# Shaping a minibinder against a phage virion morphogenesis protein

The starting design is an 83-residue minibinder that lies along a strand of its target, a phage virion morphogenesis protein from Rhodobacterales, while resting its helices against the target's own. Every structure and binding effect here is computed, and none is measured.

Target sequence: MSGISFSVALVDNEAQRNIRNLVAILANRQPFFATVGEHIVGETGRRFRAETDPDGQPWEPLKPSTVKKRAKRRRSAIKILRERGYLAGSINYAATNDEVRIGSPVEYAAIHQLGGTIDMPAREQTLYFKRNRKGDVGRRFVAKKKANHTVTAQRSSHQITIPARPFLGVTAADEAEIADIAECWLNPPAQPRIKF

Starting design: RLKLRVEVEFNDKNGWFQIRLSLADDDDDDDDDDFEIESDESKELVREVEKLLRRDKGLSPSMRSKIIRLLYLFLYILARRRR

Modelled complex:
Amino acid sequence: MSGISFSVALVDNEAQRNIRNLVAILANRQPFFATVGEHIVGETGRRFRAETDPDGQPWEPLKPSTVKKRAKRRRSAIKILRERGYLAGSINYAATNDEVRIGSPVEYAAIHQLGGTIDMPAREQTLYFKRNRKGDVGRRFVAKKKANHTVTAQRSSHQITIPARPFLGVTAADEAEIADIAECWLNPPAQPRIKF
Amino acid sequence: RLKLRVEVEFNDKNGWFQIRLSLADDDDDDDDDDFEIESDESKELVREVEKLLRRDKGLSPSMRSKIIRLLYLFLYILARRRR
């Protein structure tokens, strides 16, 4: 006497199905790396808005002498803010099955992050003055077309140091978030599949 | 110590300044695999995954090894996250 074979069609493959699902997830890692990239881009944006490095330390402020002249100060501040906004908006990621890259193609991104020293070469500079009837040269510069006396001055070579204002980095807090991302990616939000 | 590799680079071929995050499984100098699995449940999981991978004819041996290393890495990350 044989039993009803179709009544035993319920096959308990749940453990094997769960393992196969895990293997499929591990083989397709691009969504994990994409989510990590989104997180780092978001944190980088926060750093630009807060003007802080990845560790939360404030960037060096703009020096007052950089923005002192009244009309030029307004234009310089607008230009600096525009360049900073352009850099912040350029941060993006690219995720593959093996990695994520987060960064910027903007030419000044590296010096913003790392700082540096720029060598300024020696150069000549023509200064324009006005000579009075006694032959005395005034101390005020005048426009070239108003000048009746010129002096060629040599500006020596020198270095300019630009402080680092870091925006890219992976901190301990980022690593904790990456672990959270990994857990969610491996285990759907409804329930963990694997407990350790 | 995290098993994710973080590299900061300036790629002057395309002009990008970037960081690169990858899994630390392609370092081929004396990569002592120190992924010590602490629990019997985790060891059993690795055994079952290895069995399943061996039966899948669509996977190369190098891909099987990579998946097993990735499993170890994520078990390590999850263990650090939970108490």
């Amino acid at each position: 006497m044989s039993g009803i074979s179709f009544s035993v069609a319920l096959v308990d493959n749940e453990a094997q199905r769960n393992i196969r699902n895990l293997v499929a997830i591990l083989a397709n890692r691009q969504p994990f790396f994409a989510t990590v990239g989104e997180h780092i881009v978001g944190e980088t944006g926060r750093r630009f808005r807060a003007e802080t490095d990845p560790d939360g330390q404030p960037w060096e402020p703009l020096k007052p002498s950089t923005v002192k002249k009244r009309a030029k100060r307004r234009r310089s501040a607008i230009k600096i803010l525009r360049e900073r906004g352009y850099l912040a908006g350029s941060i993006n990621y690219a995720a593959t099955n093996d990695e994520v890259r987060i960064g910027s193609p903007v030419e000044y991104a590296a010096i913003h992050q790392l700082g540096g020293t720029i060598d300024m070469p020696a150069r000549e500079q023509t200064l324009y003055f006005k000579r009075n009837r006694k032959g005395d040269v005034g101390r005020r510069f005048v426009a070239k077309k108003k000048a009746n006396h010129t002096v060629t001055a040599q500006r020596s070579s020198h270095q300019i140091t630009i402080p680092a204002r870091p925006f890219l980095g992976v901190t301990a807090a980022d690593e904790a978030e990456i672990a959270d991302i990994a857990e969610c990616w491996l285990n759907p939000p409804a329930q963990p599949r694997i407990k350790f | 110590r995290l098993k994710l590799r973080v590299e900061v680079e300036f790629n002057d071929k395309n002009g990008w300044f970037q960081i690169r995050l990858s899994l630390a499984d392609d370092d081929d100098d004396d990569d002592d695999d120190d992924f010590e699995i602490e629990s019997d449940e985790s060891k059993e999981l690795v055994r079952e995954v290895e069995k399943l991978l061996r039966r899948d004819k669509g996977l190369s041996p190098s891909m099987r090894s990579k998946i097993i290393r990735l499993l170890y890495l994520f078990l390590y990350i999850l263990a650090r996250r939970r108490r």

The binder's second strand pairs with the target through backbone hydrogen bonds: Phe17 to target Ser104, Ile19 to Ile102, and Leu21 to Val100. Its first helix covers target Ile19, Leu22 and Val23, and its second runs from target Leu26 toward Glu183. This design is the first running best.

## The paired strand and the second helix

What happens when W16M and R20Y, in the second strand, accompany L78Y in the second helix?

Result: a predicted loss, and the starting design stays. Binder Trp16 had covered target Gly103 to Pro105, Arg20 had formed a salt bridge with target Glu99, and Leu78 had touched target Glu183 and Phe196. Tyrosine cannot keep that salt bridge, but the new complex is too uncertain to single out a cause.

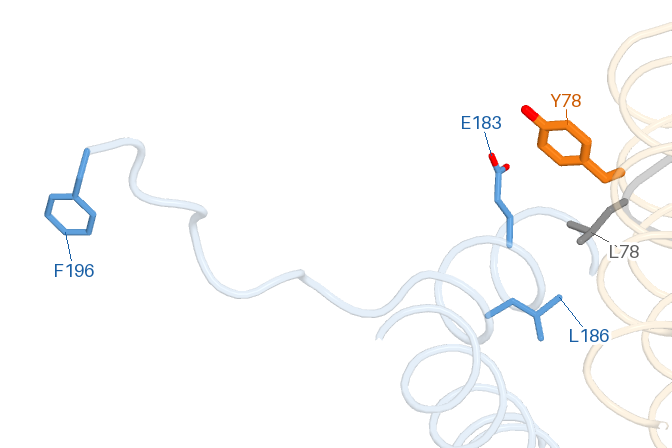
L78Y near target Glu183, Leu186 and Phe196, with the old side chain gray, the new one orange and target residues blue. In every panel, a dashed line is a polar contact in that particular model; only those that persist from model to model count as bonds in the text.

How does the design fare with L21P in the second strand, D29T in a loop and F74L in the second helix?

Result: the combination is expected to hurt and is dropped. Again there is no reliable placement. Proline lacks the backbone NH used in strand pairing, which could disrupt binder Leu21's link to target Val100. Leucine also offers less surface than binder Phe74 to target Leu26, Phe32 and Trp185. Binder Asp29 had no regular partner.

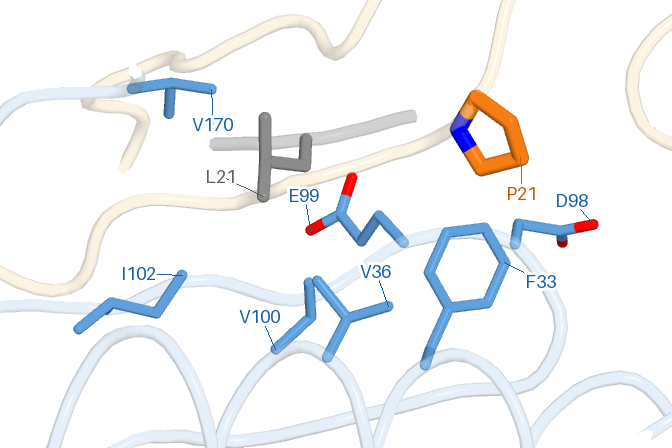
L21P, laid onto the earlier design's pose, near target Phe33, Val100, Ile102 and Val170.

What about L78I alone, near the end of the second helix?

Result: a large predicted gain, making this the running best. Binder Ile78 keeps leucine's contacts with target Glu183 and Phe196 and adds Ala182. The side chains are equal in size, so branching closer to the backbone probably fits the target helix better.

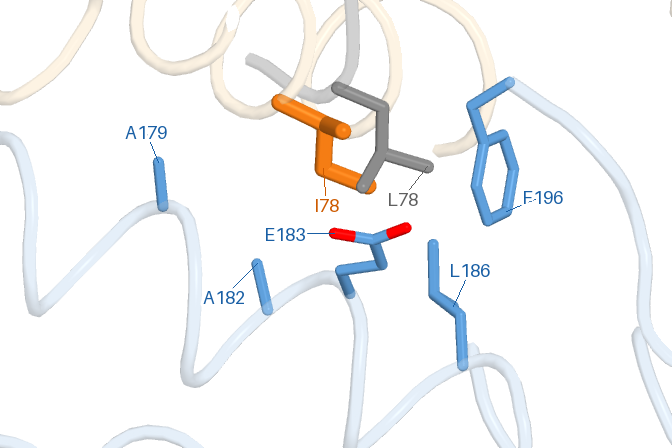
L78I beside target Ala182, Glu183 and Phe196.

## The helical face

What follows from Q18F in the second strand, with E48A and L52E in the first helix?

Result: the predicted effect is positive, and all three are carried forward. Binder Phe18 lies against target Arg101, as glutamine did. Ala48 reaches target Leu10 and Ile19, where glutamate had no lasting contact in the running best. Glu52 stays against target Ile19 and adds a salt bridge to target Arg20. Closer nonpolar contact and charge pairing are both plausible contributors, but their shares cannot be separated.

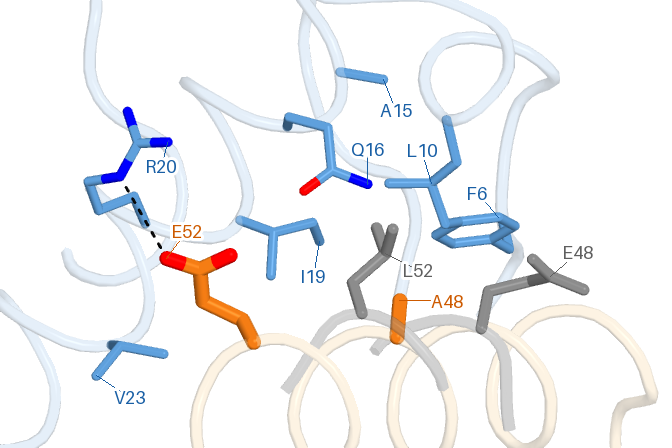
L52E and E48A near target Leu10, Ile19, Arg20 and Val23.

What does F74P do in the middle of the second helix?

Result: a large predicted loss, so Phe74 stays. Its ring spans target Leu26, Phe32, Ala182, Trp185 and Leu186, whereas proline reaches only Leu186. The substitution probably both empties a hydrophobic pocket and distorts the binder's helix.

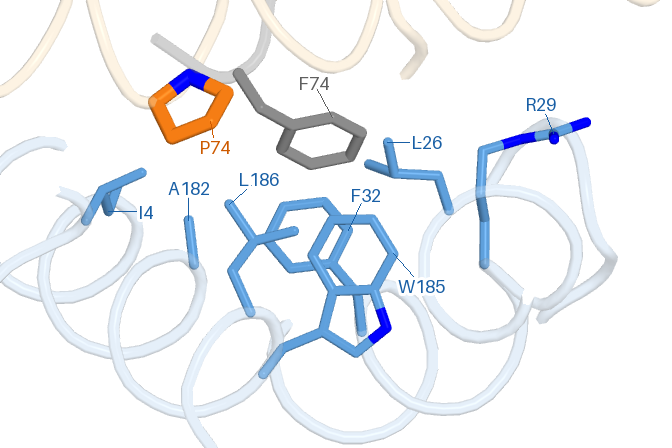
F74P among target Leu26, Phe32, Ala182, Trp185 and Leu186.

And L75F, one position along?

Result: no clear change is predicted, and leucine is kept. Either side chain touches target Phe196, so the ring finds no new partner.

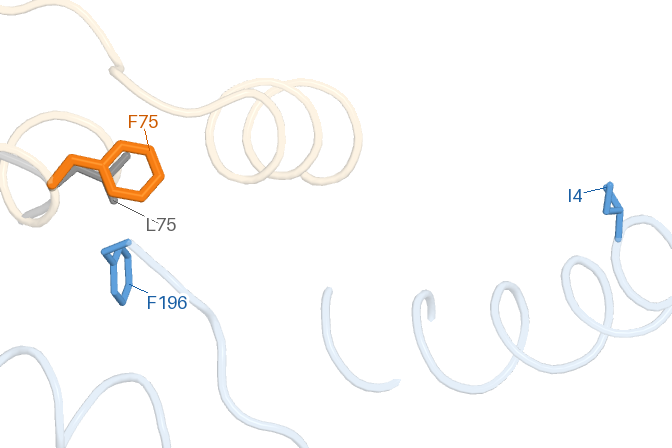
L75F near target Ile4 and Phe196.

Does S42K, in the first helix, make a difference?

Result: the predicted effect is neutral, leaving the running best in place. Binder Ser42 only grazes target Phe196, and lysine settles against nothing, suggesting a peripheral position.

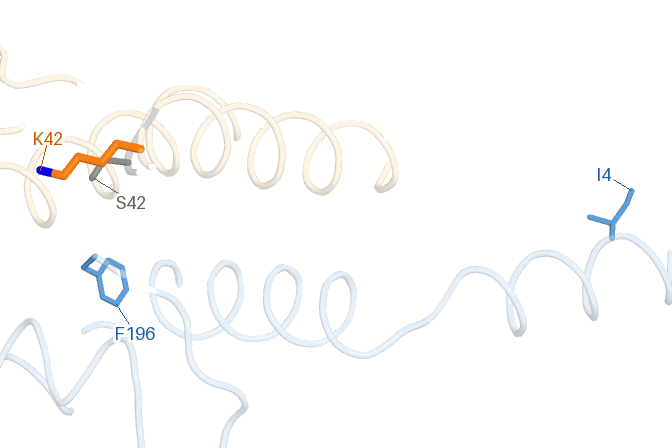
S42K near target Ile4 and Phe196.

## The strands and the margins

How does V6K affect the first strand?

Result: predicted binding holds about level, and the substitution is not adopted. Binder Val6's contact with target Val170 disappears, while binder Ile19 picks up target Gly169. The valine contact appears dispensable.

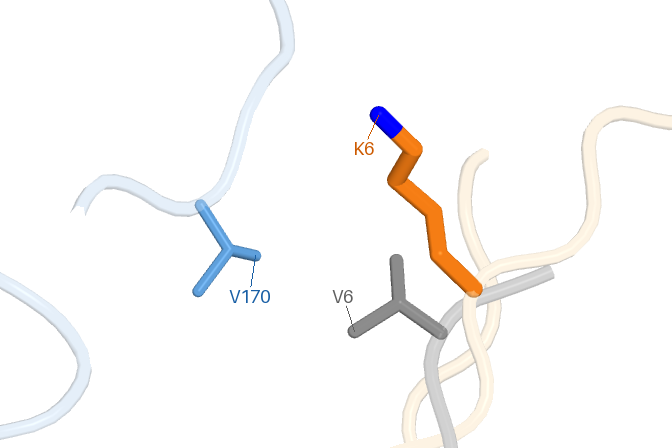
V6K beside target Val170.

What comes of S22A, within the paired strand?

Result: no appreciable predicted effect, so serine remains. Binder Ser22 rests against target Glu99, while alanine only brushes Phe33, Asp98 and Glu99. The hydroxyl seems to contribute little.

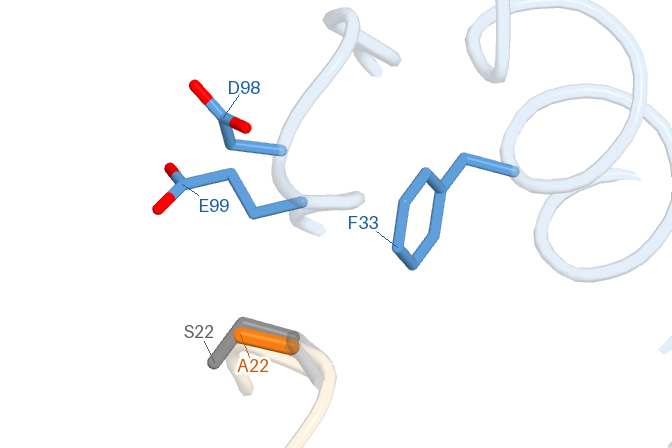
S22A near target Phe33, Asp98 and Glu99.

And L23S, next door?

Result: this is expected to hurt substantially and is discarded. Binder Leu23 sits against target Phe33, which the small, polar serine scarcely reaches. Binder Ile78 also loses target Ala182 and Glu183, suggesting that the leucine helps seat the wider interface.

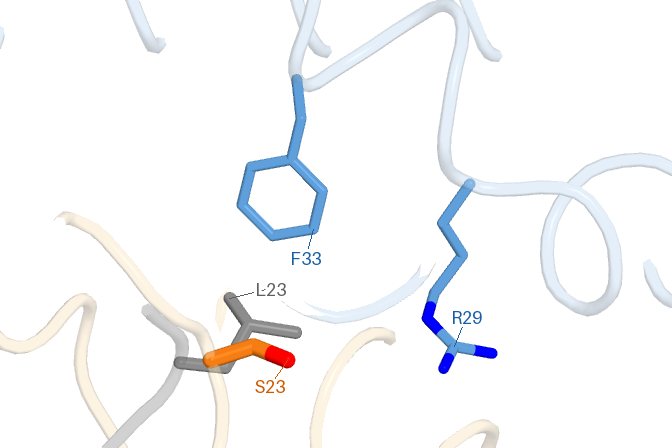
L23S near target Arg29 and Phe33.

What does A79M bring to the end of the second helix?

Result: neither a predicted gain nor a loss, and alanine stays. Neither side chain consistently reaches the target. Binder Leu45 loses target Ile194 and Phe196, apparently at little cost.

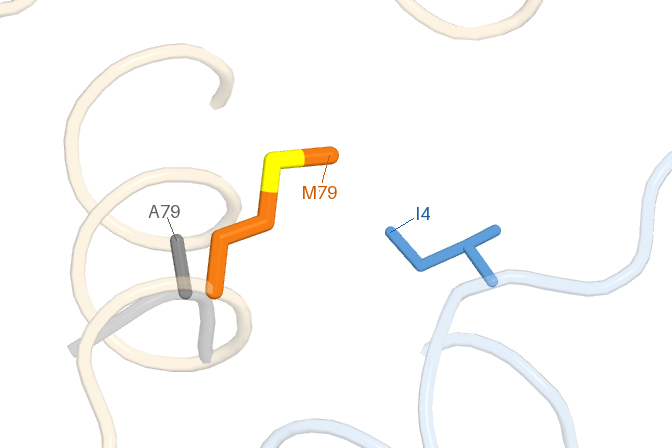
A79M near target Ile4.

How about L2M, at the start of the first strand?

Result: the prediction is essentially unchanged, as is the running best. Methionine gives up binder Leu2's contact with target Glu175, which therefore seems to carry little weight.

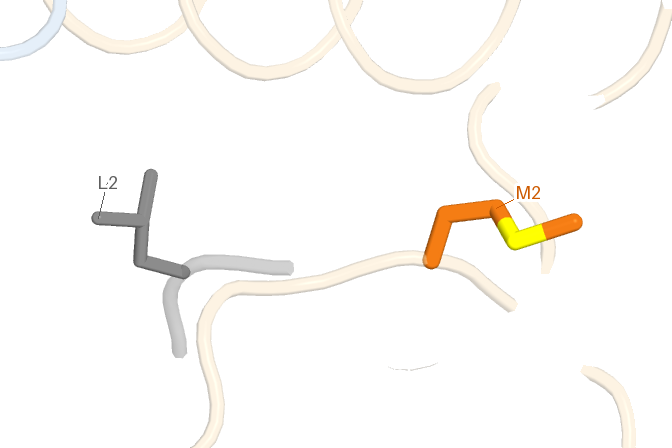
L2M, with the old binder laid onto the new pose and no target residue close enough to draw.

## The first helix and the turn between the strands

What happens with L45I, in the first helix?

Result: the predicted effect is strongly negative, so leucine is retained. Binder Leu45 touches target Leu22, Ile194 and Phe196, and isoleucine keeps only Phe196. Binder Ile78 also loses target Ala182. The exchange that helped at position 78 probably denies this position the reach it needs toward target Leu22.

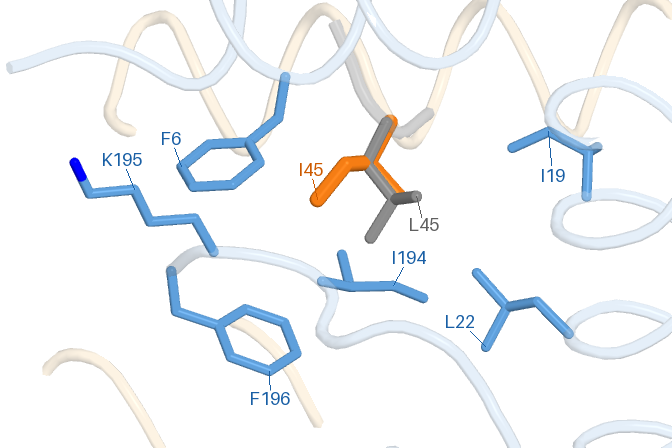
L45I near target Leu22, Ile194 and Phe196.

What does F10Y do in the first strand?

Result: a predicted gain, and this design becomes the running best. Tyrosine keeps phenylalanine's contacts with target Ala110 and Leu114. Nearby, binder Glu9 gains a salt bridge to target Arg101, and binder Gly15 gains backbone hydrogen bonds to target Ala109 and Ala110, although binder Trp16 loses target Gly103 and Ser104. The hydroxyl shows no partner of its own, so the benefit may come from repositioning the turn.

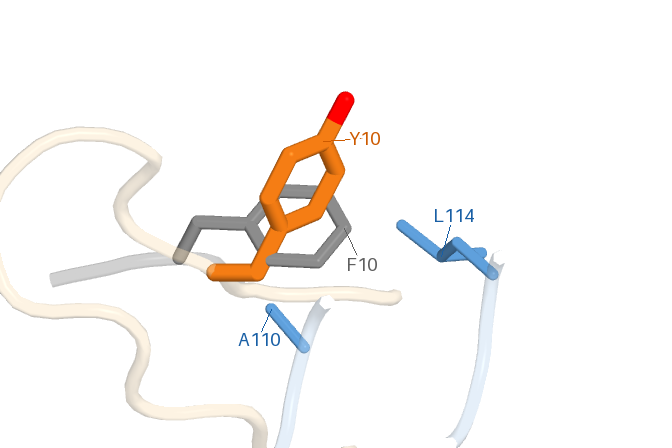
F10Y beside target Ala110 and Leu114.

How do E7K and I19L, in the strands, combine with L75F in the second helix?

Result: together they are expected to hurt, and none is kept. Binder positions 7 and 75 have no persistent target partners before or after. Binder Leu19 keeps the backbone bond to target Ile102 but loses the side-chain fit against it. Binder Tyr10's contacts and the Glu9 salt bridge also vanish. L75F was neutral in an earlier design, which points tentatively toward the strand substitutions.

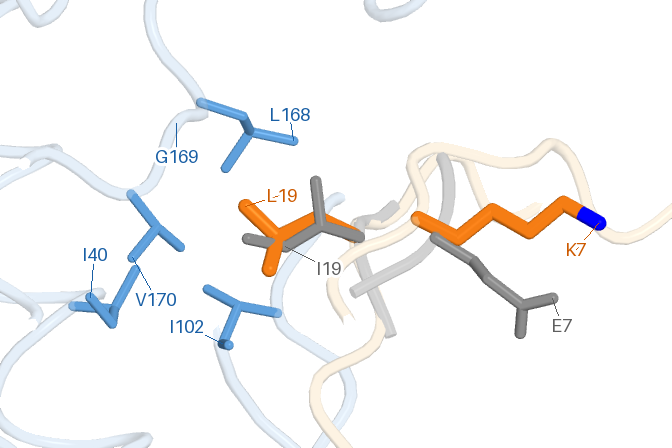
I19L and E7K, shown with target Ile40, Ile102, Leu168, Gly169 and Val170.

What about N14Y, in the loop between the strands?

Result: a predicted loss, so asparagine stays. Binder Asn14 skims target Val106 and Glu107, while tyrosine finds no stable partner, and binder Gly15 loses its hydrogen bond to target Ala109. Asparagine readily adopts turn geometries, which may explain the preference.

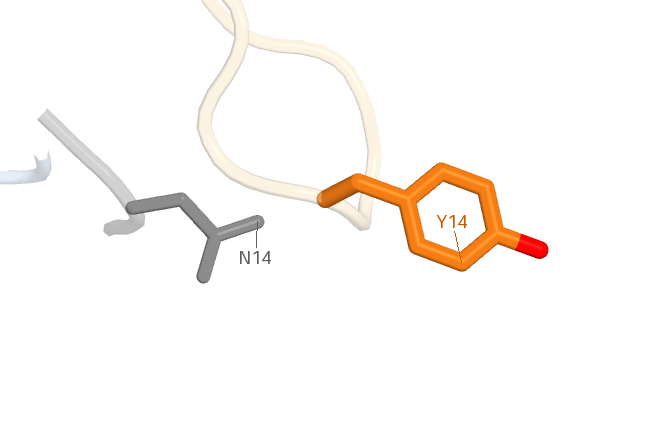
N14Y, with the old binder laid onto the new pose and no target residue near enough to show.

## The whole interface

The best design carries F10Y, Q18F, E48A, L52E and L78I. It shows a large predicted gain over the start, with a confidently modelled interface.

Final design: RLKLRVEVEYNDKNGWFFIRLSLADDDDDDDDDDFEIESDESKELVRAVEKELRRDKGLSPSMRSKIIRLLYLFLYIIARRRR

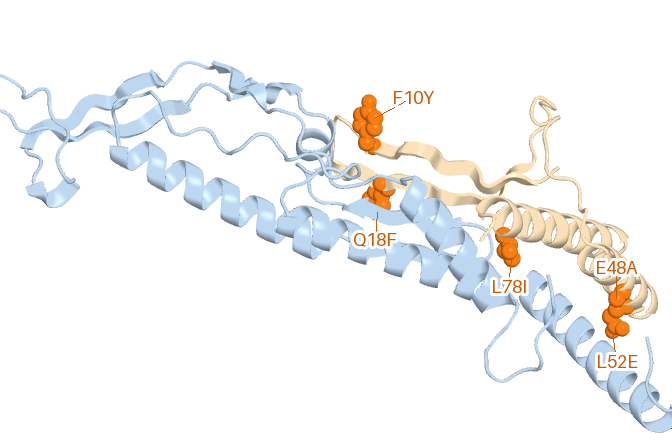
The final complex, with the target pale blue, the binder pale orange and the side chains that differ from the start as orange spheres.

What does this target want from a binder? The predictions favor an unbroken strand along target Val100 to Ser104, with hydrophobic side chains at binder positions 17, 19, 21 and 23, notably leucine against target Phe33. They favor tyrosine at binder position 10, with the Asn14 and Gly15 turn preserved.

On the helices, they favor binder Phe74 in the hydrophobic pocket, Leu45 against target Leu22, and Ile78 against target Ala182. Phe18, Ala48 and Glu52 are supported only as a group. Complementary charges border the modelled interface, including binder Arg20 with target Glu99 and Arg81 with target Asp180 and Glu183.

The predictions argue against proline in the paired strand or second helix, a small polar residue at binder position 23, and treating leucine and isoleucine as interchangeable. Binder positions 2, 6, 22, 42, 75 and 79 tolerate the single substitutions tried, without a predicted gain.